# Reshaping the interface of a minibinder against RimM

## The starting design and how it sat

The starting design was a 90-residue helical minibinder, modelled against ribosome maturation factor RimM from Caulobacter vibrioides. All structures and outcomes described here were computed, and none was measured in the laboratory.

Target sequence: MAVSPDDPLILVGRVAGGFGVRGEVRITTYTEDPLSIAGFKALKRQDGSPALTIASARKTKDGVVCRCPGVETKEAADALRGLRLYVPRSALPEPDDDEFYLTDLVGLTVRHIQTDQLLGRVKSVQNFGAGDILEITPDLGGPTWYLPFTRAAVPEVRVSEGLILADPPALVGDHEGPEEKGLDENEELGDRD

Starting binder sequence: SLDKRRLFVGLNEFIREVYRKNGIEPENEDVASLLVMFLRVYRDAMDKGEIDFERNEPKYRAFMKKFKLNDSAIDDIIDWFLKRLREILQ

Backbone model:
């Protein structure tokens, strides 16, 4: 069966093999909460055909261990090793106010939350191990700049409106001129008392 | 680019290693702030074809000190980064 381009299939797990002698199935999960994989009504293959049904699951270090109807022996469970498990995007929960699909952020307009100043557009979303960082292209030209994707720096995201409201932190390491250093340091010496 | 990604993934790991050597468990927001600073240095170096870090080093150092890093830790992180940035520019 062909996948629908309007509701693409999303990879959510992969069978790692059997567990025990009763045919429990080890699944490596790719969802934020590993146990959420047990809540999907039907897990599908990449082509949209049925893959596996989960009757119950328990969390492990690397994913979940599941009881799956029709998989009752170790041999049957091991035969599923490598099976990739998909769900339609529509089966995924809508994100909370503070949960966003990263691909939805690219191209959004960025405005300052206080002044409504146009700051630019999201060029990319990058993550080097410390959480997401937005790369912003200024609307009037110039080099790109970077905005940590945190509640403090990005208080609000309105994906349906194509909009991000940002409160960018002031970065002391900016390439501003030495004038600020000279004024502040001289005024603070306290020779006047 | 693949060089940029390898550089900044490595920088993230090295910064965390430096924190842990100093008995501090790093917070993601603090590390992200440091990465953003070095991303600006990287962008400027790629645009100019040369590294102009030394001119603004006191400002960068003052910024880094806001994140529970002593001068020795800051030296280690800066040296790690500039060595690899120079390799990329060659």
């Amino acid at each position: 069966m062909a996948v629908s381009p309007d509701d693409p299939l999303i990879l959510v797990g992969r069978v790692a093999g059997g567990f025990g002698v009763r045919g429990e199935v080890r699944i490596t999960t790719y969802t934020e909460d590993p146990l959420s994989i047990a809540g999907f009504k039907a897990l599908k293959r990449q082509d949209g055909s049925p893959a596996l049904t989960i009757a119950s699951a328990r969390k492990t270090k690397d994913g979940v261990v599941c009881r799956c109807p029709g998989v009752e022996t170790k041999e049957a469970a091991d035969a599923l090793r490598g099976l990739r498990l998909y769900v339609p995007r529509s089966a995924l929960p809508e994100p909370d106010d503070d949960e966003f699909y990263l691909t939805d952020l690219v191209g959004l307009t960025v405005r300052h939350i206080q002044t409504d100043q146009l700051l630019g557009r999201v060029k990319s979303v990058q993550n080097f191990g410390a959480g997401d960082i937005l790369e912003i292209t200024p609307d009037l030209g110039g080099p790109t700049w970077y905005l940590p994707f945190t509640r403090a720096a990005v208080p609000e995201v309105r994906v349906s409106e194509g909009l991000i409201l940002a409160d960018p932190p002031a970065l002391v390491g900016d390439h501003e001129g030495p004038e600020e250093k000279g004024l502040d340091e001289n005024e603070e010496l306290g020779d006047r008392d | 680019s693949l060089d940029k990604r390898r550089l900044f993934v490595g920088l993230n790991e090295f910064i965390r290693e430096v924190y842990r050597k100093n008995g501090i468990e790093p917070e993601n927001e603090d590390v992200a702030s440091l990465l953003v600073m070095f991303l600006r240095v990287y962008r400027d170096a790629m645009d100019k074809g040369e590294i102009d870090f030394e001119r603004n080093e006191p400002k960068y150092r003052a910024f880094m000190k806001k994140f529970k890093l002593n001068d020795s830790a800051i030296d280690d992180i800066i040296d790690w980064f500039l060595k690899r940035l120079r390799e990329i520019l060659q």

Helix 1 of the binder lay against a target loop running from Asn127 to Asp132. Binder residues Phe8, Val9 and Asn12 gathered around the target's Phe128, while Arg5, Asn12 and Arg16 formed hydrogen bonds to the loop's backbone. Nearby, binder Lys4 hydrogen-bonded to target Tyr146.

Helix 2 met the same loop, placing Asn28 and Val31 on target Ala130 and Leu35 on target Phe128. Its Val36 and Leu39 covered a hydrophobic patch on the target's strands, formed by Ile133, Tyr146 and Pro148, and its Arg43 reached target Pro143 and Thr144. Binder Arg40, together with Phe63 from helix 3, rested against target Leu171.

Each mutant was compared with the parent sequence, meaning the best design up to that point. Swaps always refer to binder positions.

## Y60Q

Replacing Tyr60 in helix 3 with glutamine left predicted binding about the same, and the parent sequence was kept. The tyrosine had no consistent contact with RimM, and the glutamine only grazed target Asp174. The binder shifted, and its Glu29 and Asp30 formed salt bridges with target Arg192, but these brought no net benefit. Exposed charge pairs often contribute little, because water already solvates both partners well.

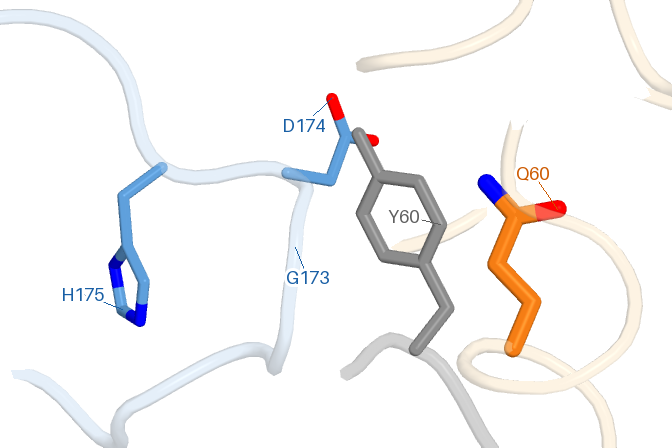
The Y60Q swap near target Gly173, Asp174 and His175, with the old side chain in gray, the new one in orange and target residues in blue. The close-ups each come from a single predicted structure, whose polar contacts are dashed; the text counts only contacts that most of the models share.

## S33V

The S33V mutant came out ahead in the prediction and became the parent sequence. Ser33, in helix 2, had lacked a steady partner, whereas valine made light contact with target Pro148 and Leu171 in a shifted pose. A small nonpolar side chain probably suited the rim of this hydrophobic patch better than a hydroxyl did, although the repositioning may also have contributed.

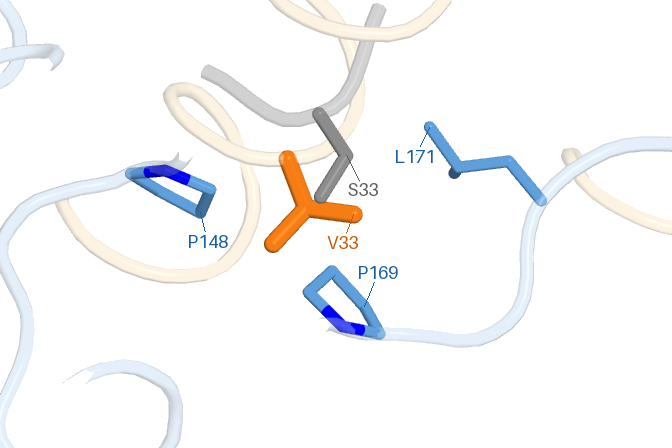
The S33V swap with target Pro148, Pro169 and Leu171.

## R16I

Isoleucine at position 16 of helix 1 made no appreciable difference to the prediction and was not carried forward. The arginine's hydrogen bond to the backbone of target Gly129 disappeared, and isoleucine found no lasting contact. As the binder moved, its Asn12 switched backbone partners from target Phe128 to Ala130, and its Ala32 settled against target Gly131. This rearrangement may have offset the loss.

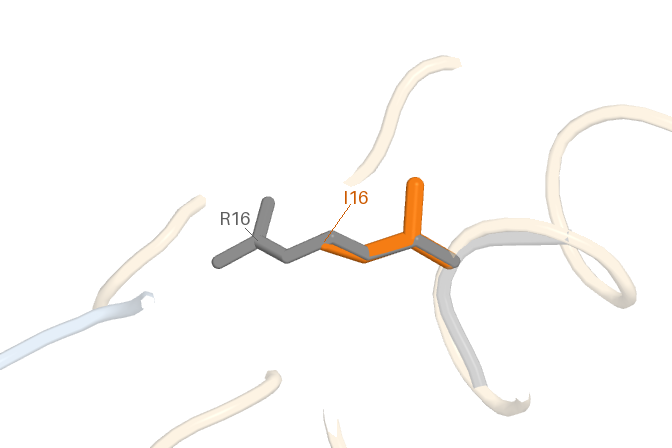
The R16I swap, with the old binder overlaid on the new pose and no target residue near enough to draw.

## R43F/D47Y

Together, R43F and D47Y were predicted to diminish binding, so both helix 2 swaps were dropped. Arg43 had rested on target Pro143 and hydrogen-bonded to the backbone of Thr144. Phenylalanine lay against target Thr144 and Tyr146 but could not supply that bond. Binder Asp47 had brushed target Pro143, while Tyr47 made no stable contact.

The pose also changed, separating binder Leu39 from target Phe128 and breaking the bond from binder Arg5 to target Asn127. The aromatic pair may thus have disturbed the central packing, though neither swap could be blamed individually.

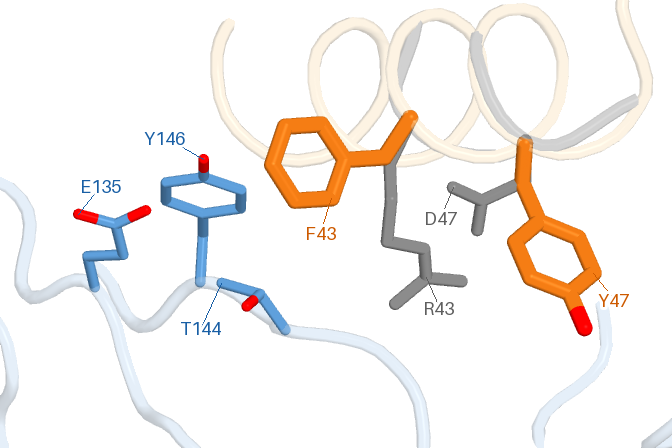
The R43F/D47Y swaps with target Glu135, Thr144 and Tyr146, with the old binder overlaid on the new pose.

## D47H

With D47H, the mutant finished level with the parent sequence, which stayed in place. Histidine gave up the aspartate's faint contact with target Pro143, and binder Arg43 lost its hold on target Pro143 and Thr144. Elsewhere, binder Arg5 and Glu29 gained salt bridges to target Glu32 and Arg192, respectively. Either these changes balanced out or this edge of the interface contributed little.

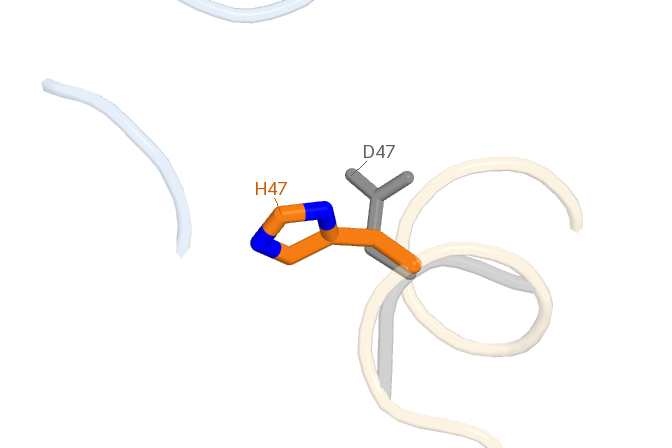
The D47H swap, with the old binder superimposed on the new pose and no target residue within drawing range.

## N12I

Predicted binding was weaker when Asn12 in helix 1 became isoleucine, and the swap was discarded. Asparagine had both nestled against target Phe128 and Gly129 and hydrogen-bonded to the Phe128 backbone. Isoleucine extended the packing to target Ala130 but lost the bond, and binder Lys4 also lost its bond to target Tyr146. Covering a polar backbone group without offering it a partner is generally costly, which could explain why broader contact did not help.

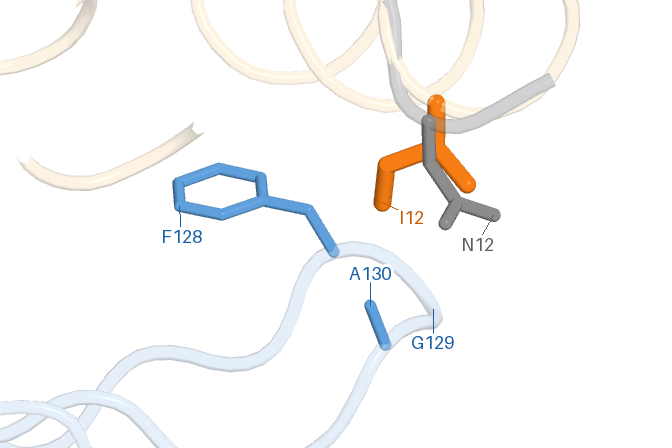
The N12I swap beside target Phe128, Gly129 and Ala130.

## V36L/K59Y

The V36L/K59Y mutant came out far behind in the prediction, and neither swap was retained. In helix 2, Leu36 kept the valine's contacts with target Ile133, Tyr146 and Pro148 and added Leu171. In helix 3, Tyr59 touched target Val172 as the lysine had, and added packing and backbone hydrogen bonds with target Gly177 and Pro178.

Despite these additions, the binder shifted so that its Leu39 left target Phe128 and Ile133, and its Lys4 lost a bond to target Gln126. One plausible reading is that leucine was too bulky for a snug site, but the tyrosine could also have drawn the binder out of position.

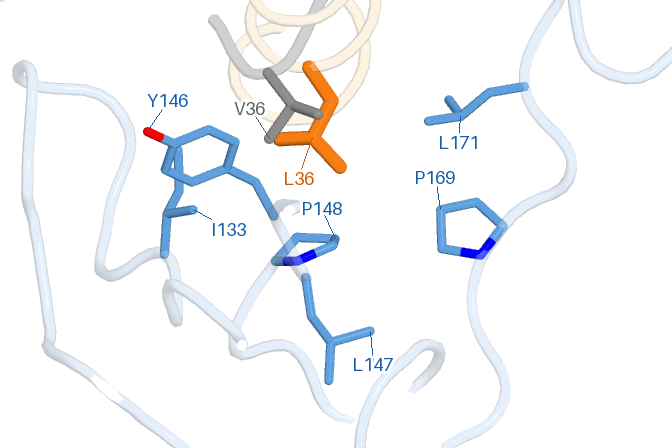
The V36L swap among target Ile133, Tyr146, Leu147, Pro148, Pro169 and Leu171.

## R40Q/K59R

Combining R40Q with K59R was predicted to boost binding, and both joined S33V in the parent sequence. Arg40 in helix 2 had leaned on target Leu171, whereas glutamine only skimmed Leu171, Val172 and His175. Lys59 in helix 3 had touched target Val172, whereas arginine had no regular partner. The pose shifted, but these lighter contacts did not explain the gain, and neither swap was tried alone.

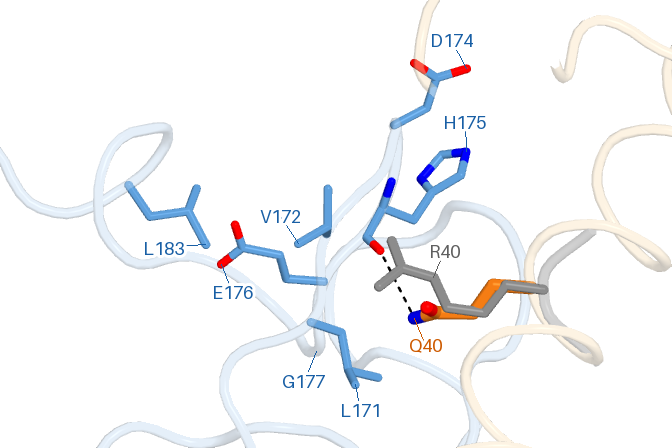
The R40Q swap with nearby target residues, including Leu171, Val172 and His175.

## R5E/R43K

The prediction was essentially unchanged for R5E/R43K, so the pair was set aside. In helix 1, Glu5 lost the arginine's bond to the backbone of target Asn127 and made only glancing contact with target Arg14, Thr28 and Phe128. In this parent sequence, Arg43 simply lay against target Pro143; lysine kept that contact and added packing and a hydrogen bond with Thr144. With the pose also moving, gains and losses may have cancelled, or each may have been small.

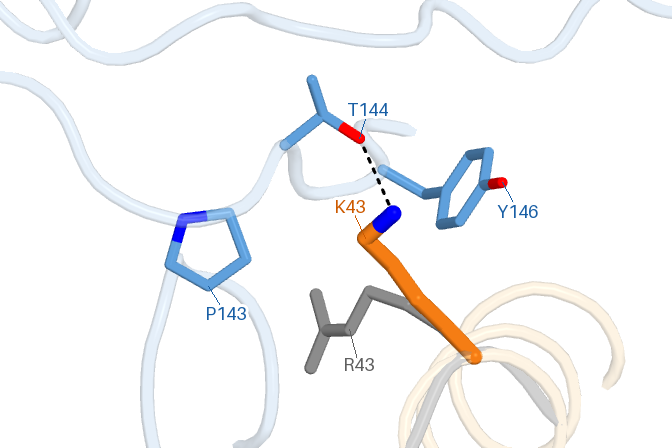
The R43K swap with target Pro143, Thr144 and Tyr146, with the old binder overlaid on the new pose.

## R43K

On its own, R43K neither strengthened nor weakened predicted binding, and the parent sequence kept its arginine. Lysine again preserved the contact with target Pro143 and bonded to Thr144. Binder Arg59 gained a salt bridge to target Asp174, while binder Asn12 lost its bond to target Phe128, so that bond alone was unlikely to explain the N12I result. The similar outcomes with and without R5E also suggested that binder Arg5 was not essential.

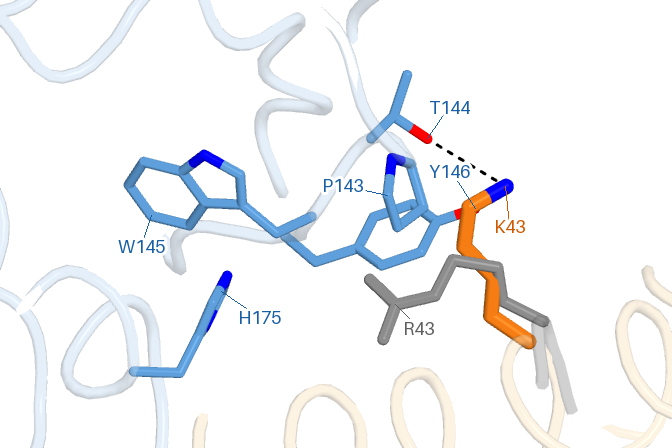
The R43K swap with target Pro143, Thr144, Trp145, Tyr146 and His175.

## E29L

Swapping Glu29 for leucine put the mutant behind in the prediction, and glutamate stayed. Both side chains, near the start of helix 2, lay against target Thr150. The binder shifted and its Gln40 gained backbone hydrogen bonds to target Gly173 and Asp174, so the contacts offered no clear reason for the decline. Possibly this position was too exposed to water to favor leucine.

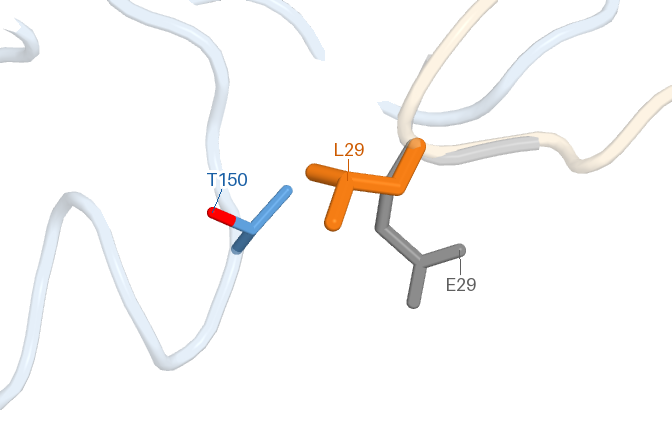
The E29L swap beside target Thr150, with the old binder superimposed on the new pose.

## A32V

Predicted binding was slightly stronger with A32V, which was added to the parent sequence. Ala32 in helix 2 had reached only target Ala130. Valine kept that contact and extended to target Gly131, Ile133 and Pro148 without changing the pose. Its extra methyl groups probably filled spare room between the target's loop and its hydrophobic strands.

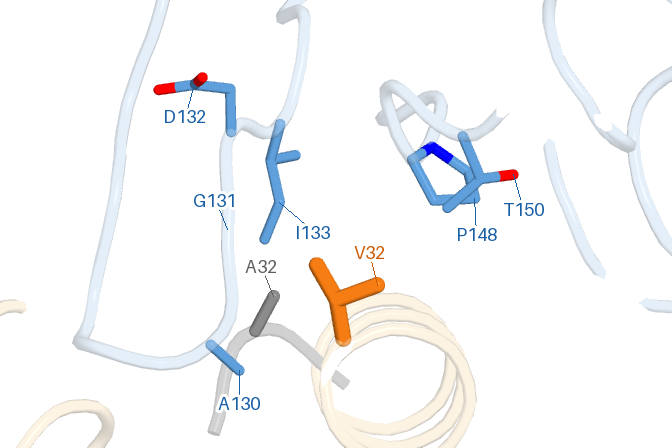
The A32V swap among target Ala130, Gly131, Asp132, Ile133, Pro148 and Thr150.

## R16K

The R16K mutant was on a par with the parent sequence in the prediction and was not adopted. Lysine preserved the hydrogen bond from helix 1 to the backbone of target Gly129, and a shift brought binder Phe63 against target Ala170. Since isoleucine had also been tolerated without that bond, position 16 appeared to be permissive.

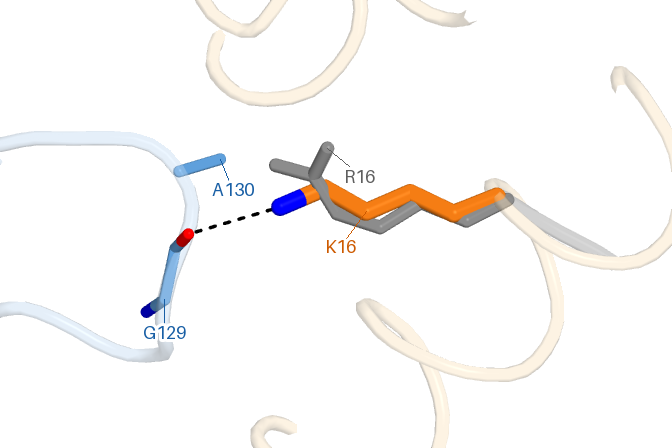
The R16K swap near target Gly129 and Ala130.

## D3E/R43K

Pairing D3E with R43K had little effect on predicted binding, and the parent sequence stood. Neither aspartate nor glutamate at position 3 of helix 1 engaged RimM consistently. Lys43 hydrogen-bonded to target Thr144, replacing the arginine's backbone bond there, but lacked its contact with Pro143. New bonds from binder Gln40 to target His175 and from binder Tyr60 to target Val172 yielded no overall advantage.

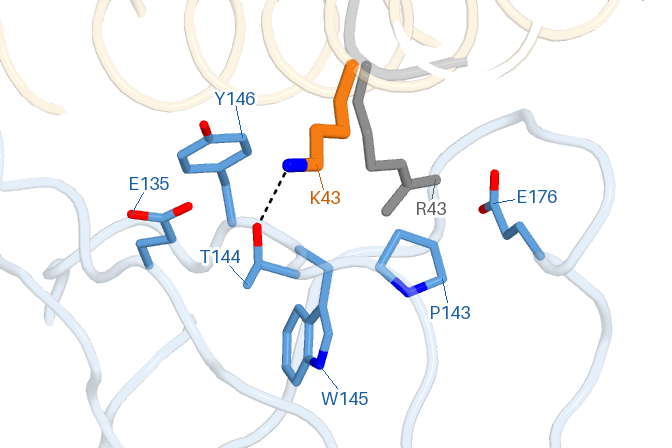
The R43K swap with target Glu135, Pro143, Thr144, Trp145, Tyr146 and Glu176.

## N28D/R43K

N28D/R43K roughly matched the parent sequence in the prediction and did not replace it. Asp28 in helix 2 retained the asparagine's contact with target Ala130 but sat near target Asp62, another negative charge. Lys43 contacted target Pro143 and Thr144, much as arginine had. In the shifted pose, binder Arg5 approached the similarly charged target Arg14, while binder Arg59 formed a salt bridge with target Asp184. Any repulsion was apparently weak or compensated.

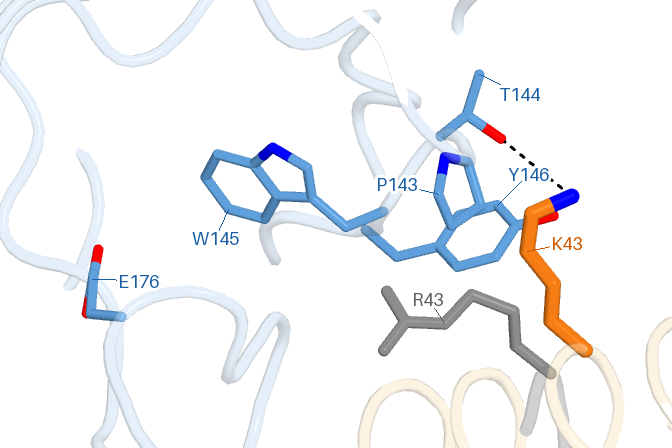
The R43K swap alongside target Pro143, Thr144, Trp145, Tyr146 and Glu176.

## The final design: A32V/S33V/R40Q/K59R

The best design overall carried A32V/S33V/R40Q/K59R. It came out far ahead of the starting design in the prediction, and its interface was modelled with confidence.

Final binder sequence: SLDKRRLFVGLNEFIREVYRKNGIEPENEDVVVLLVMFLQVYRDAMDKGEIDFERNEPRYRAFMKKFKLNDSAIDDIIDWFLKRLREILQ

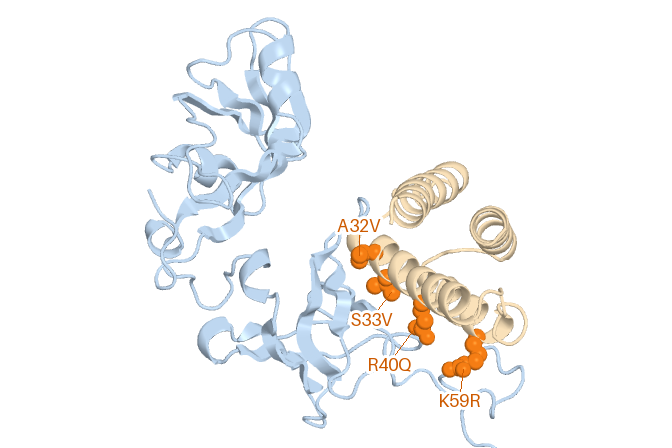
The whole final complex, with the target in pale blue, the binder in pale orange and the A32V/S33V/R40Q/K59R side chains as orange spheres.

## What RimM wanted from a binder

The predictions favored a continuous hydrophobic face spanning the target's Phe128 loop and its Ile133, Tyr146 and Pro148 patch. Binder Phe8 and Val9 covered the loop's phenylalanine, Leu39 linked it to the strands, and Val36 sat on the patch. Valine was preferred to serine at binder position 33 and, slightly, to alanine at 32. From helix 3, the aromatic Tyr60 and Phe63 covered target Leu171.

Around that face, the predictions favored polar binder side chains: asparagine at 12 against the loop backbone, glutamate at 29, and either arginine or lysine at 43. Gln40 and Arg59 helped as a pair, for reasons that remained unclear, while position 16 accepted quite different side chains.

The swaps to avoid were N12I and E29L, which made polar positions hydrophobic, and the pairs R43F/D47Y and especially V36L/K59Y, both of which pulled binder Leu39 off target Phe128. Extra salt bridges at the periphery repeatedly came without a predicted gain. Modest additions of nonpolar volume beside the existing hydrophobic contacts fared better.